Mutating a minibinder against a Zeta toxin family protein

The target is a Zeta toxin family protein from Fibrella aquatilis, and the sequence used here may be a single domain of it. Its binding site centres on β-strands with backbone groups available for pairing, surrounded by helices and loops that offer both hydrophobic and charged side chains.

Target sequence: MVITLRSNGADFAIETTLSTRSYVQTIRRARALGYTVTLVFVYLSSPEVAVEGVAKRVAAGGHNIPEAVIRRRYDRALHNLLTLYIPVCDYFIVLNNGEEAVIEVAAGGLGEETVVFDLDCWTQIMNHDGYSE

Starting minibinder, 75 residues: QKKYFLIILAMWVDDEEERKKLLEKAAEAFYARLAEESENKKERKETLEQFKEIVKKFAKKNSSLGGFSIIYKKQ

Modelled complex:
């Protein structure tokens, strides 16, 4: 999907896993045009949660995604969040979808210190590194 | 200077009730965050109202489209 941004544009919302790098350029262009860009990331504590979520979608009539693809996208999304997307967004917030309630993990933005609400979870995210090379 | 918003939602949840819950929580967290960052009370109030409307329309639209990313445009 291609988003066309204009200087007299409109508000936009998009949904993505962040497993691709393609939205980095979109964000930079939007900010140059005067957009305030906010990233909301819902953390899953493991790729198994993502696999189960896709399985529920398939049971409801949605498209299947092979488990290996889900796992690769999960790892890539966390890497991209930390290395590509947090550095270019005006605001970000990371949430953890708990069983009883959604828990705030961390929030921040450009020119601001990251505020950490759940250090254990944030540490898991920051230590998530299939990118140790 | 008029501000526009681009909201990027990174979610792995396809269940509509869980999705709605997450969108509501994200909106609450973002409103609190936005209020802390604004120095102008009037601008802050206007920005919060604009953001609420975007989130409401985005939540409604996404529930019907089966997991594709959706561009919401303000009319």
């Amino acid at each position: 999907m291609v988003i066309t941004l204009r200087s007299n544009g409109a508000d936009f919302a998009i949904e993505t896993t962040l497993s691709t790098r393609s939205y980095v350029q979109t964000i930079r262009r939007a900010r140059a045009l005067g957009y305030t860009v906010t990233l909301v990331f819902v953390y899953l504590s493991s790729p198994e949660v993502a696999v189960e979520g896709v399985a529920k979608r398939v049971a409801a009539g949605g498209h299947n995604i092979p488990e290996a693809v889900i796992r690769r996208r999960y790892d890539r999304a966390l890497h991209n969040l930390l290395t590509l997307y947090i550095p270019v967004c005006d605001y970000f917030i990371v949430l953890n979808n708990g069983e009883e309630a959604v828990i705030e993990v961390a929030a921040g933005g450009l020119g601001e210190e990251t505020v950490v609400f759940d250090l254990d979870c944030w540490t898991q995210i920051m230590n998530h590194d299939g990118y140790s090379e | 200077q008029k501000k526009y918003f681009l909201i990027i939602l990174a979610m792995w949840v396809d269940d509509e009730e869980e999705r709605k819950k997450l969108l509501e929580k994200a909106a609450e967290a973002f409103y609190a965050r936005l209020a802390e960052e604004s120095e102008n009370k009037k601008e802050r109030k206007e920005t919060l109202e604009q953001f609420k409307e975007i989130v409401k329309k985005f939540a409604k639209k996404n529930s019907s489209l089966g997991g594709f990313s959706i561009i919401y445009k303000k009319q």

In the starting design, the binder's first strand, Y4 to A10, runs between target segments F12 to T16 and T36 to V42 and hydrogen-bonds to both. Its first helix lies across target V40, V42, Y91 and V102, while a second helix and a second strand meet the area around target A13.

All structures and outcomes here are computed predictions, not measurements, and real binding may differ. Each variant is made from the best design so far, called the parent, and compared with it. Mutations are always in the binder.

1. Problem: Loop residue S69 only grazes target E15. What does S69M do? Solution: The variant underperforms the parent in silico, and serine stays. No reliable binding pose emerges, so the methionine's contacts are unknown, and the serine's faint contact does not explain the loss.

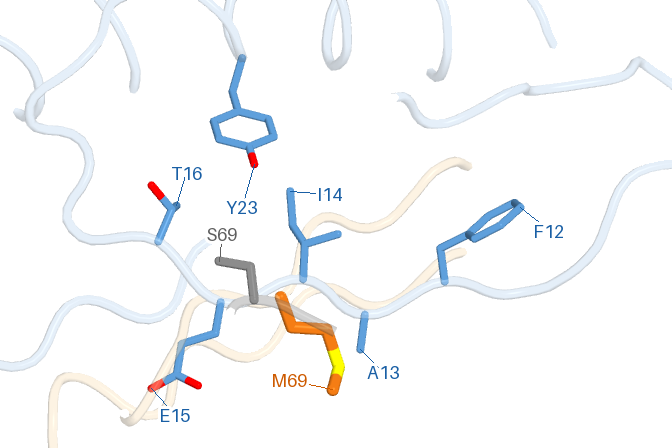
S69M, with the variant laid onto the parent's pose near target I14, E15, T16 and Y23; in the close-ups, the old side chain is gray, the new one orange and target residues blue. Only one of the repeated predictions is pictured each time, with dashes for its possible hydrogen bonds; only those that persist from model to model count as bonds in the text.

2. Problem: L6, in the first strand, rests against target F12 and V37 and shares backbone hydrogen bonds with target T36 and T38. How does L6V fare? Solution: It underperforms in silico and is dropped. The binder cannot be placed with confidence. Valine generally suits strands, but it may be too short to fill the hydrophobic space that leucine reaches.

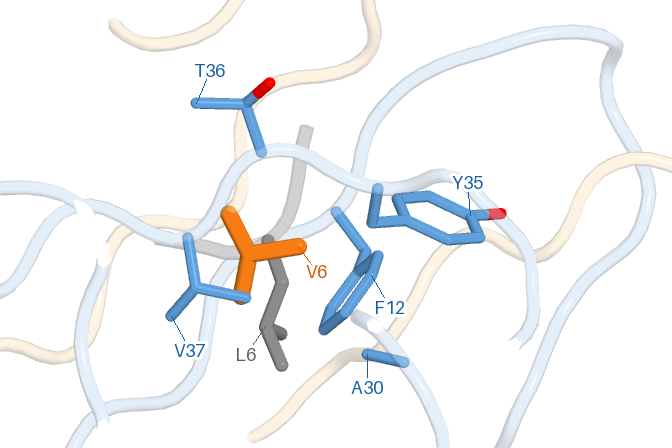
L6V among target F12, A30, Y35, T36 and V37.

3. Problem: K73, in the second strand, leans on target F12 and sits near the like charge of target R6. What follows from K73R? Solution: The predicted result is about the same, so the parent is kept. Arginine makes no lasting contact with the target, which suggests that the lysine side chain contributes little on balance.

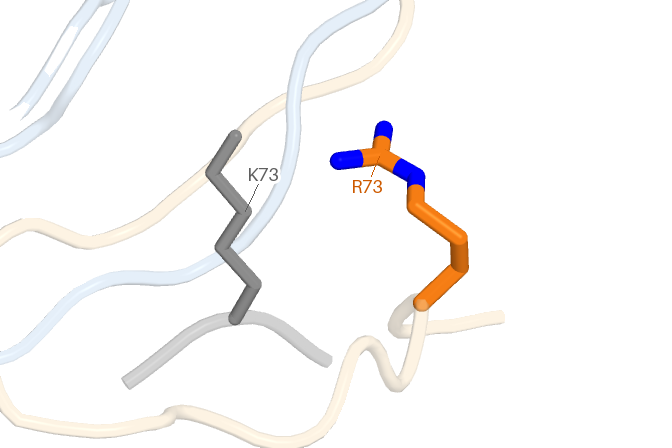
K73R, with the parent laid onto the new pose and no target residue near enough to draw.

4. Problem: R19, in the first helix, forms a salt bridge with target E15. What happens with R19E? Solution: The parent outperforms this variant in silico, and arginine remains. There is no dependable pose to inspect, but reversing the charge probably turns attraction to target E15 into repulsion.

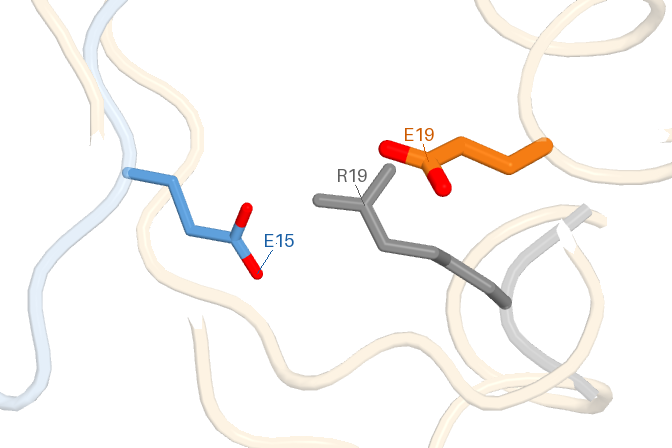
R19E beside target E15, with the variant laid onto the parent's pose.

5. Problem: F58, in the second helix, lies against target A13, and loop residue F68 just brushes target E15. How do F58V and F68E perform together? Solution: The pair outperforms the parent in silico, and both mutations are carried forward. V58 hardly reaches target A13, while E68 sits against target T16 and hydrogen-bonds to it and to target T17. Elsewhere, binder R33 gains a hydrogen bond to the backbone of target G108, and the backbone of binder G66 gains one to target R73. Trading a little-used ring for a carboxylate near threonines may help, but neither mutation is tested alone, so the credit cannot be assigned.

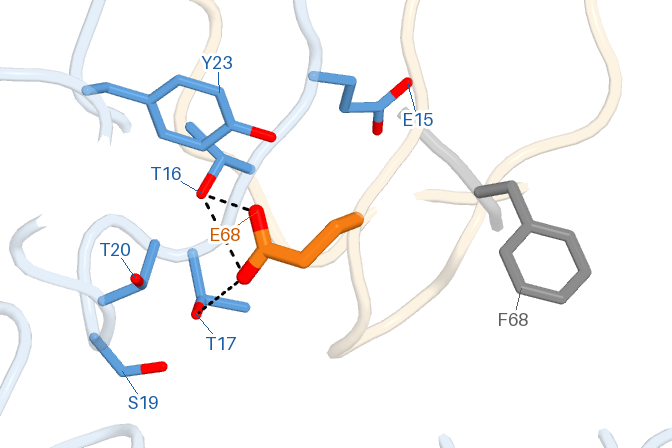
F68E near target E15, T16, T17 and Y23, with the parent laid onto the new pose.

6. Problem: I8, in the first strand, nestles among target I14, I27 and L39, and its backbone pairs with target T38 and V40. What is the effect of I8M? Solution: The variant underperforms by a wide margin in silico and is discarded. It yields no trustworthy pose. Methionine is also hydrophobic, so the likely issue is shape: branched isoleucine may fit this cluster and hold the strand better than a long, flexible side chain.

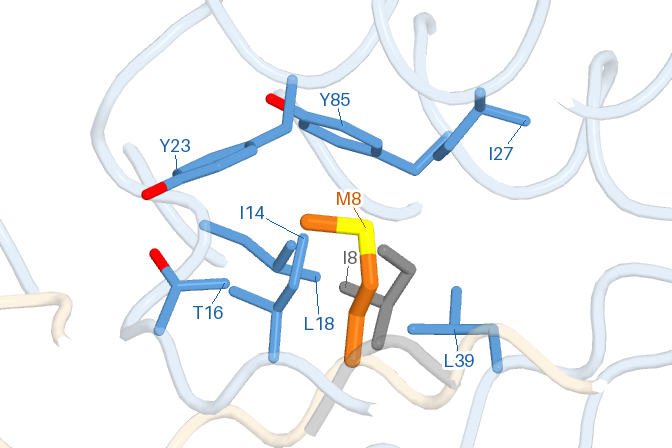
I8M among target I14, L18, Y23, I27 and L39.

7. Problem: Neighbouring I7 touches target A13 and pairs through its backbone with target F12 and I14. Where does I7F leave the design? Solution: It is roughly level with the parent in silico, and isoleucine stays. F7 keeps those contacts and also reaches target T38, while binder F5 picks up packing with target D11 and binder A29 with target E104. There appears to be room for a ring here, but little benefit from it.

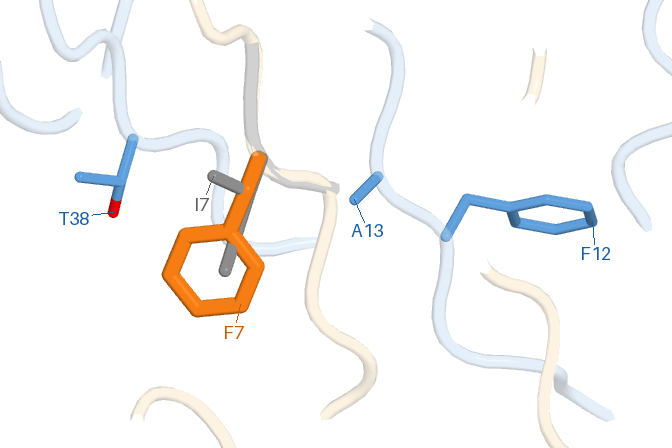
I7F beside target F12, A13 and T38.

8. Problem: L9, in the first strand, contacts target E15 and V40 and makes backbone hydrogen bonds with target I14 and T16. Y72, in the second strand, rests on target F12. What comes of combining L9M and Y72F? Solution: In silico the combination underperforms badly, and neither mutation is kept. The binder's placement is too uncertain to give contacts. The altered shape at position 9, the missing tyrosine hydroxyl or both could be responsible.

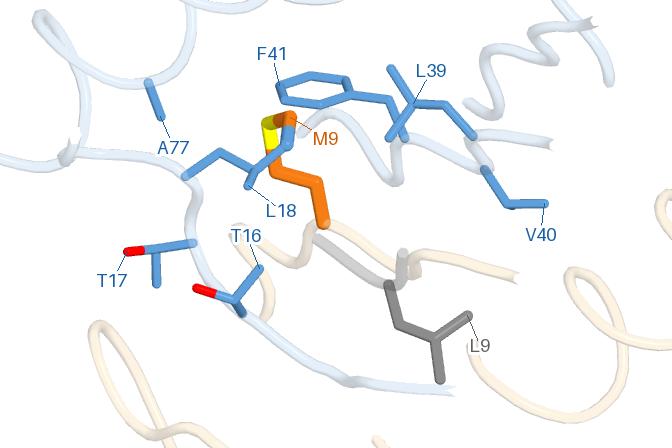
L9M near target T16, T17, L18, V40 and F41.

9. Problem: Loop residue D14 lies against target R57 and forms a salt bridge with it. Does D14E change the outcome? Solution: Yes, it underperforms in silico, so aspartate is retained. Binder E14 touches target G53 instead, and the bridge is gone. Binder E68 gains contact with target Y23, but binder L9 leaves target E15, and the hydrogen bonds to target G108 and R73 disappear. The charge is unchanged, so the extra length may be what misplaces the carboxylate.

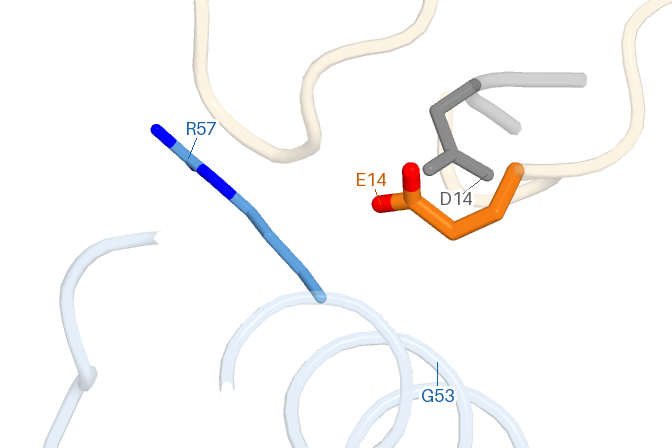
D14E beside target G53 and R57.

10. Problem: L9 pairs with target I14 and T16 and touches target E15 and V40, while L22, in the first helix, meets target V42, N97 and V102. How does L9M fare alongside L22M? Solution: This variant underperforms in silico, leaving the parent in place. M9 now pairs with target V40 and V42 and contacts target T17, L18 and F41, much as binder A10 does in the starting design. M22 keeps target V42 and N97 but not V102, and hydrogen bonds from binder E18 and R33 are lost. The first strand seems to slip by a residue. That casts suspicion on L9M, although it is never tested alone.

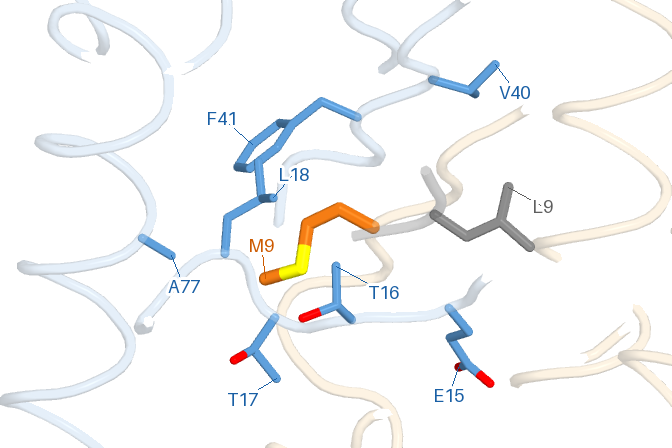
L9M among target E15, T16, T17, L18, V40 and F41.

11. Problem: F5, in the first strand, rests on target T36, and its backbone hydrogen-bonds to target D11 and F12. What does F5L bring? Solution: It outperforms the parent in silico and is carried forward. Leucine makes the same contacts, and binder Q50 gains a hydrogen bond to target D11. A smaller side chain might let Q50 approach, but the contacts at position 5 do not themselves explain the gain.

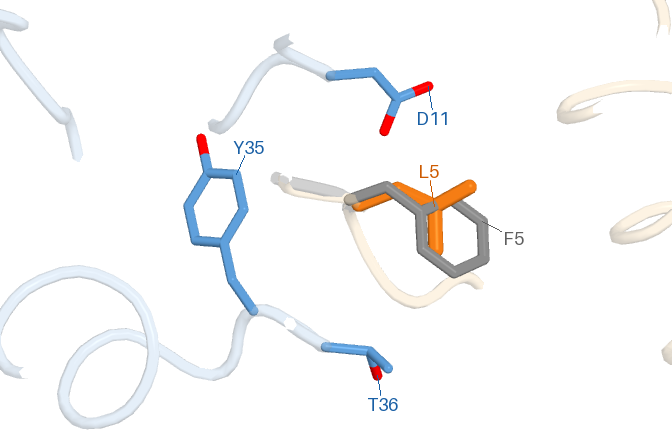
F5L beside target D11, Y35 and T36.

12. Problem: Y4, in the first strand, covers target G9, A10 and Y35 and pairs with target T36. I54, in the second helix, touches target D11. What results from Y4A with I54M? Solution: Together they underperform in silico, and both are dropped. A4 keeps the backbone pairing and target Y35 but loses target G9 and A10, while M54 shifts to target A13. Some contacts form elsewhere, including the binder D14 salt bridge again, but binder L34 and E37 let go of target Y91. Losing the ring's broad surface is a plausible cause, though I54M may share the blame.

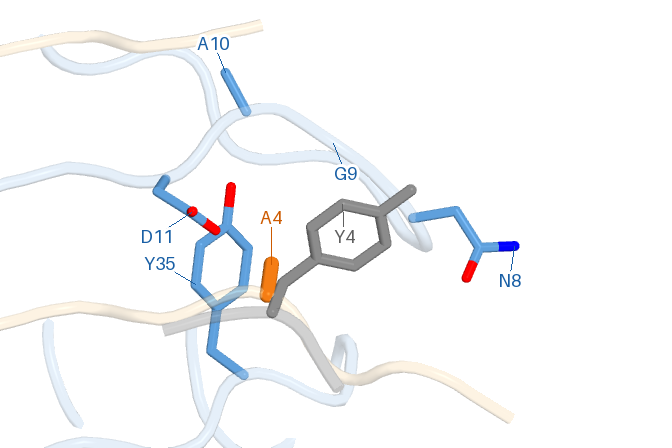
Y4A near target N8, G9, A10, D11 and Y35.

13. Problem: L9 still packs against target E15 and V40, with its backbone bonded to target I14 and T16. How does the design respond to L9G? Solution: It underperforms heavily in silico, and leucine stays. Binder G9 pairs with target V40 and V42 instead, and binder K3 takes over Y4's contacts with target Y35 and T36, again suggesting a slipped strand. Glycine is flexible and has no side chain to pack, so it probably cannot hold the alignment.

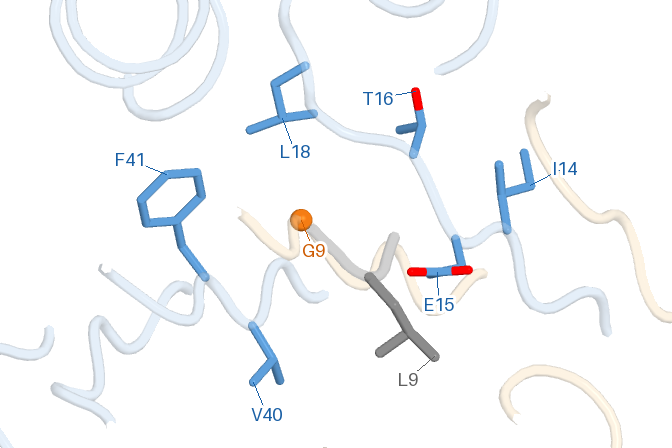
L9G among target I14, E15, T16, L18, V40 and F41.

14. Problem: F51, in the second helix, makes only glancing contact with target T38. What about F51N? Solution: The parent far outperforms it in silico and is kept. No convincing pose is found, and so slight a contact does not account for so large a loss. The ring may support the binder's own hydrophobic core, a role that polar asparagine would fill poorly.

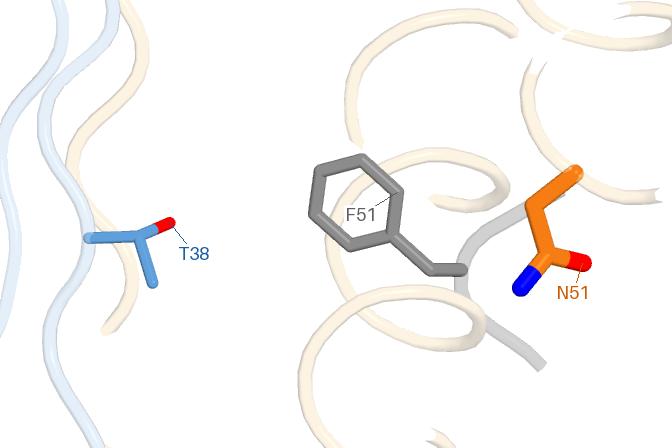
F51N near target T38, with the variant laid onto the parent's pose.

15. Problem: In the current parent, S69 pairs through its backbone with target E15. How does S69R compare? Solution: The two are about even in silico, so serine remains. R69 keeps the backbone bond. Binder D14 regains its bridge to target R57, and binder F30 and F51 meet target I93 and V40 respectively, while binder E37 loses its hydrogen bond to target Y91. A long side chain is tolerated in this parent, so size alone may not explain the earlier S69M result.

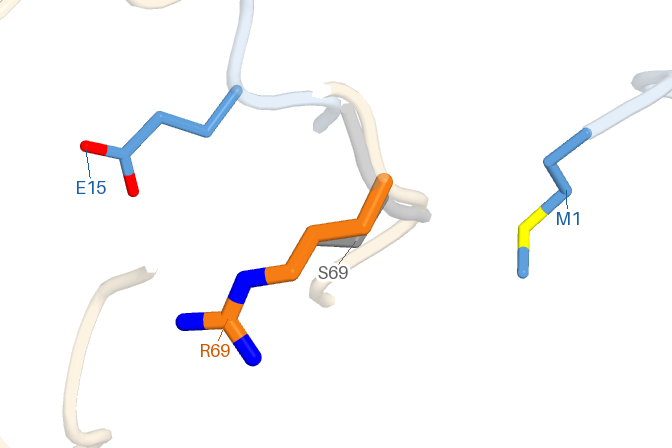
S69R beside target M1 and E15.

16. Problem: L22, in the first helix, sits against target V42, N97 and V102. What does L22I do? Solution: The variant outperforms the parent by a wide margin in silico and replaces it. I22 keeps target V42 and N97 but not V102. Binder A10 gains contact with target T17, binder R33 meets target Y91, and binder D14 bridges to target R57. Meanwhile, binder L9 leaves target E15 and binder E68 leaves target T16. Branching closer to the backbone may let the helix settle differently, but the local contacts do not explain the size of the gain.

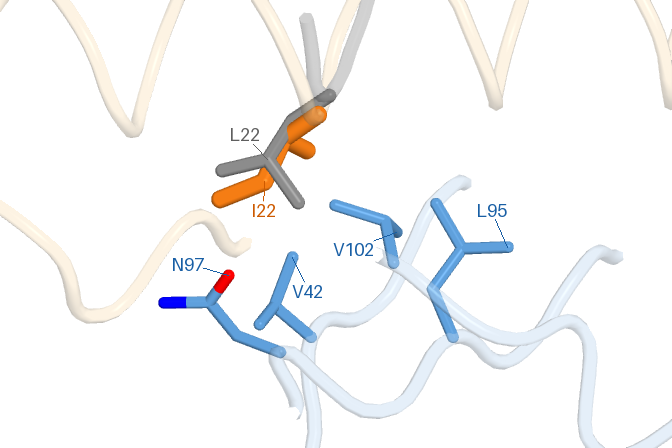
L22I among target V42, L95, N97 and V102.

The best design overall carries F5L, L22I, F58V and F68E. It far outperforms the starting design in silico, and its interface is predicted with confidence.

Final sequence: QKKYLLIILAMWVDDEEERKKILEKAAEAFYARLAEESENKKERKETLEQFKEIVKKVAKKNSSLGGESIIYKKQ

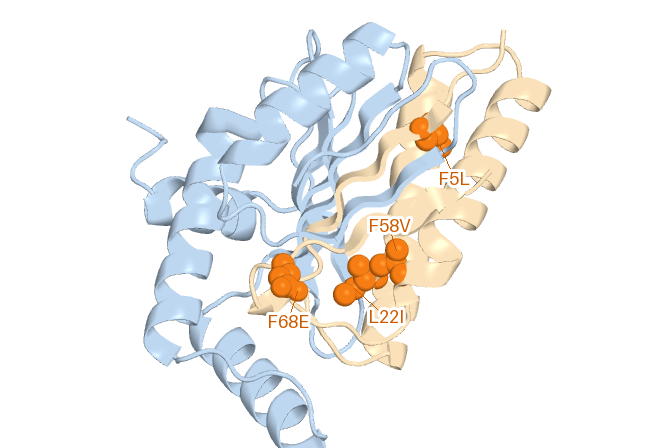
The whole final complex, with the target pale blue, the binder pale orange and side chains that differ from the start shown as orange spheres.

What does this target want from a binder? The predictions favor a strand, binder positions 4 to 10, held in alignment between target F12 to T16 and T36 to V42. They prefer leucine at 6 against target F12 and V37, isoleucine at 8 among target I14, I27 and L39, and leucine at 9 against target V40. Leucine does better than phenylalanine at 5, position 7 accepts isoleucine or phenylalanine, and tyrosine at 4 is probably worth keeping.

Around that strand, the predictions favor isoleucine at 22 over target V42, arginine at 19 opposite target E15, and the short acid aspartate at 14 near target R57. Valine at 58 and glutamate at 68 are supported only as a pair, and arginine at 69 or 73 makes little difference. The models argue against reversing the charge at 19, replacing the ring at 51 with asparagine, placing methionine at 69, and shortening or loosening the strand's side chains at 6, 8 and 9, even when the swap looks conservative.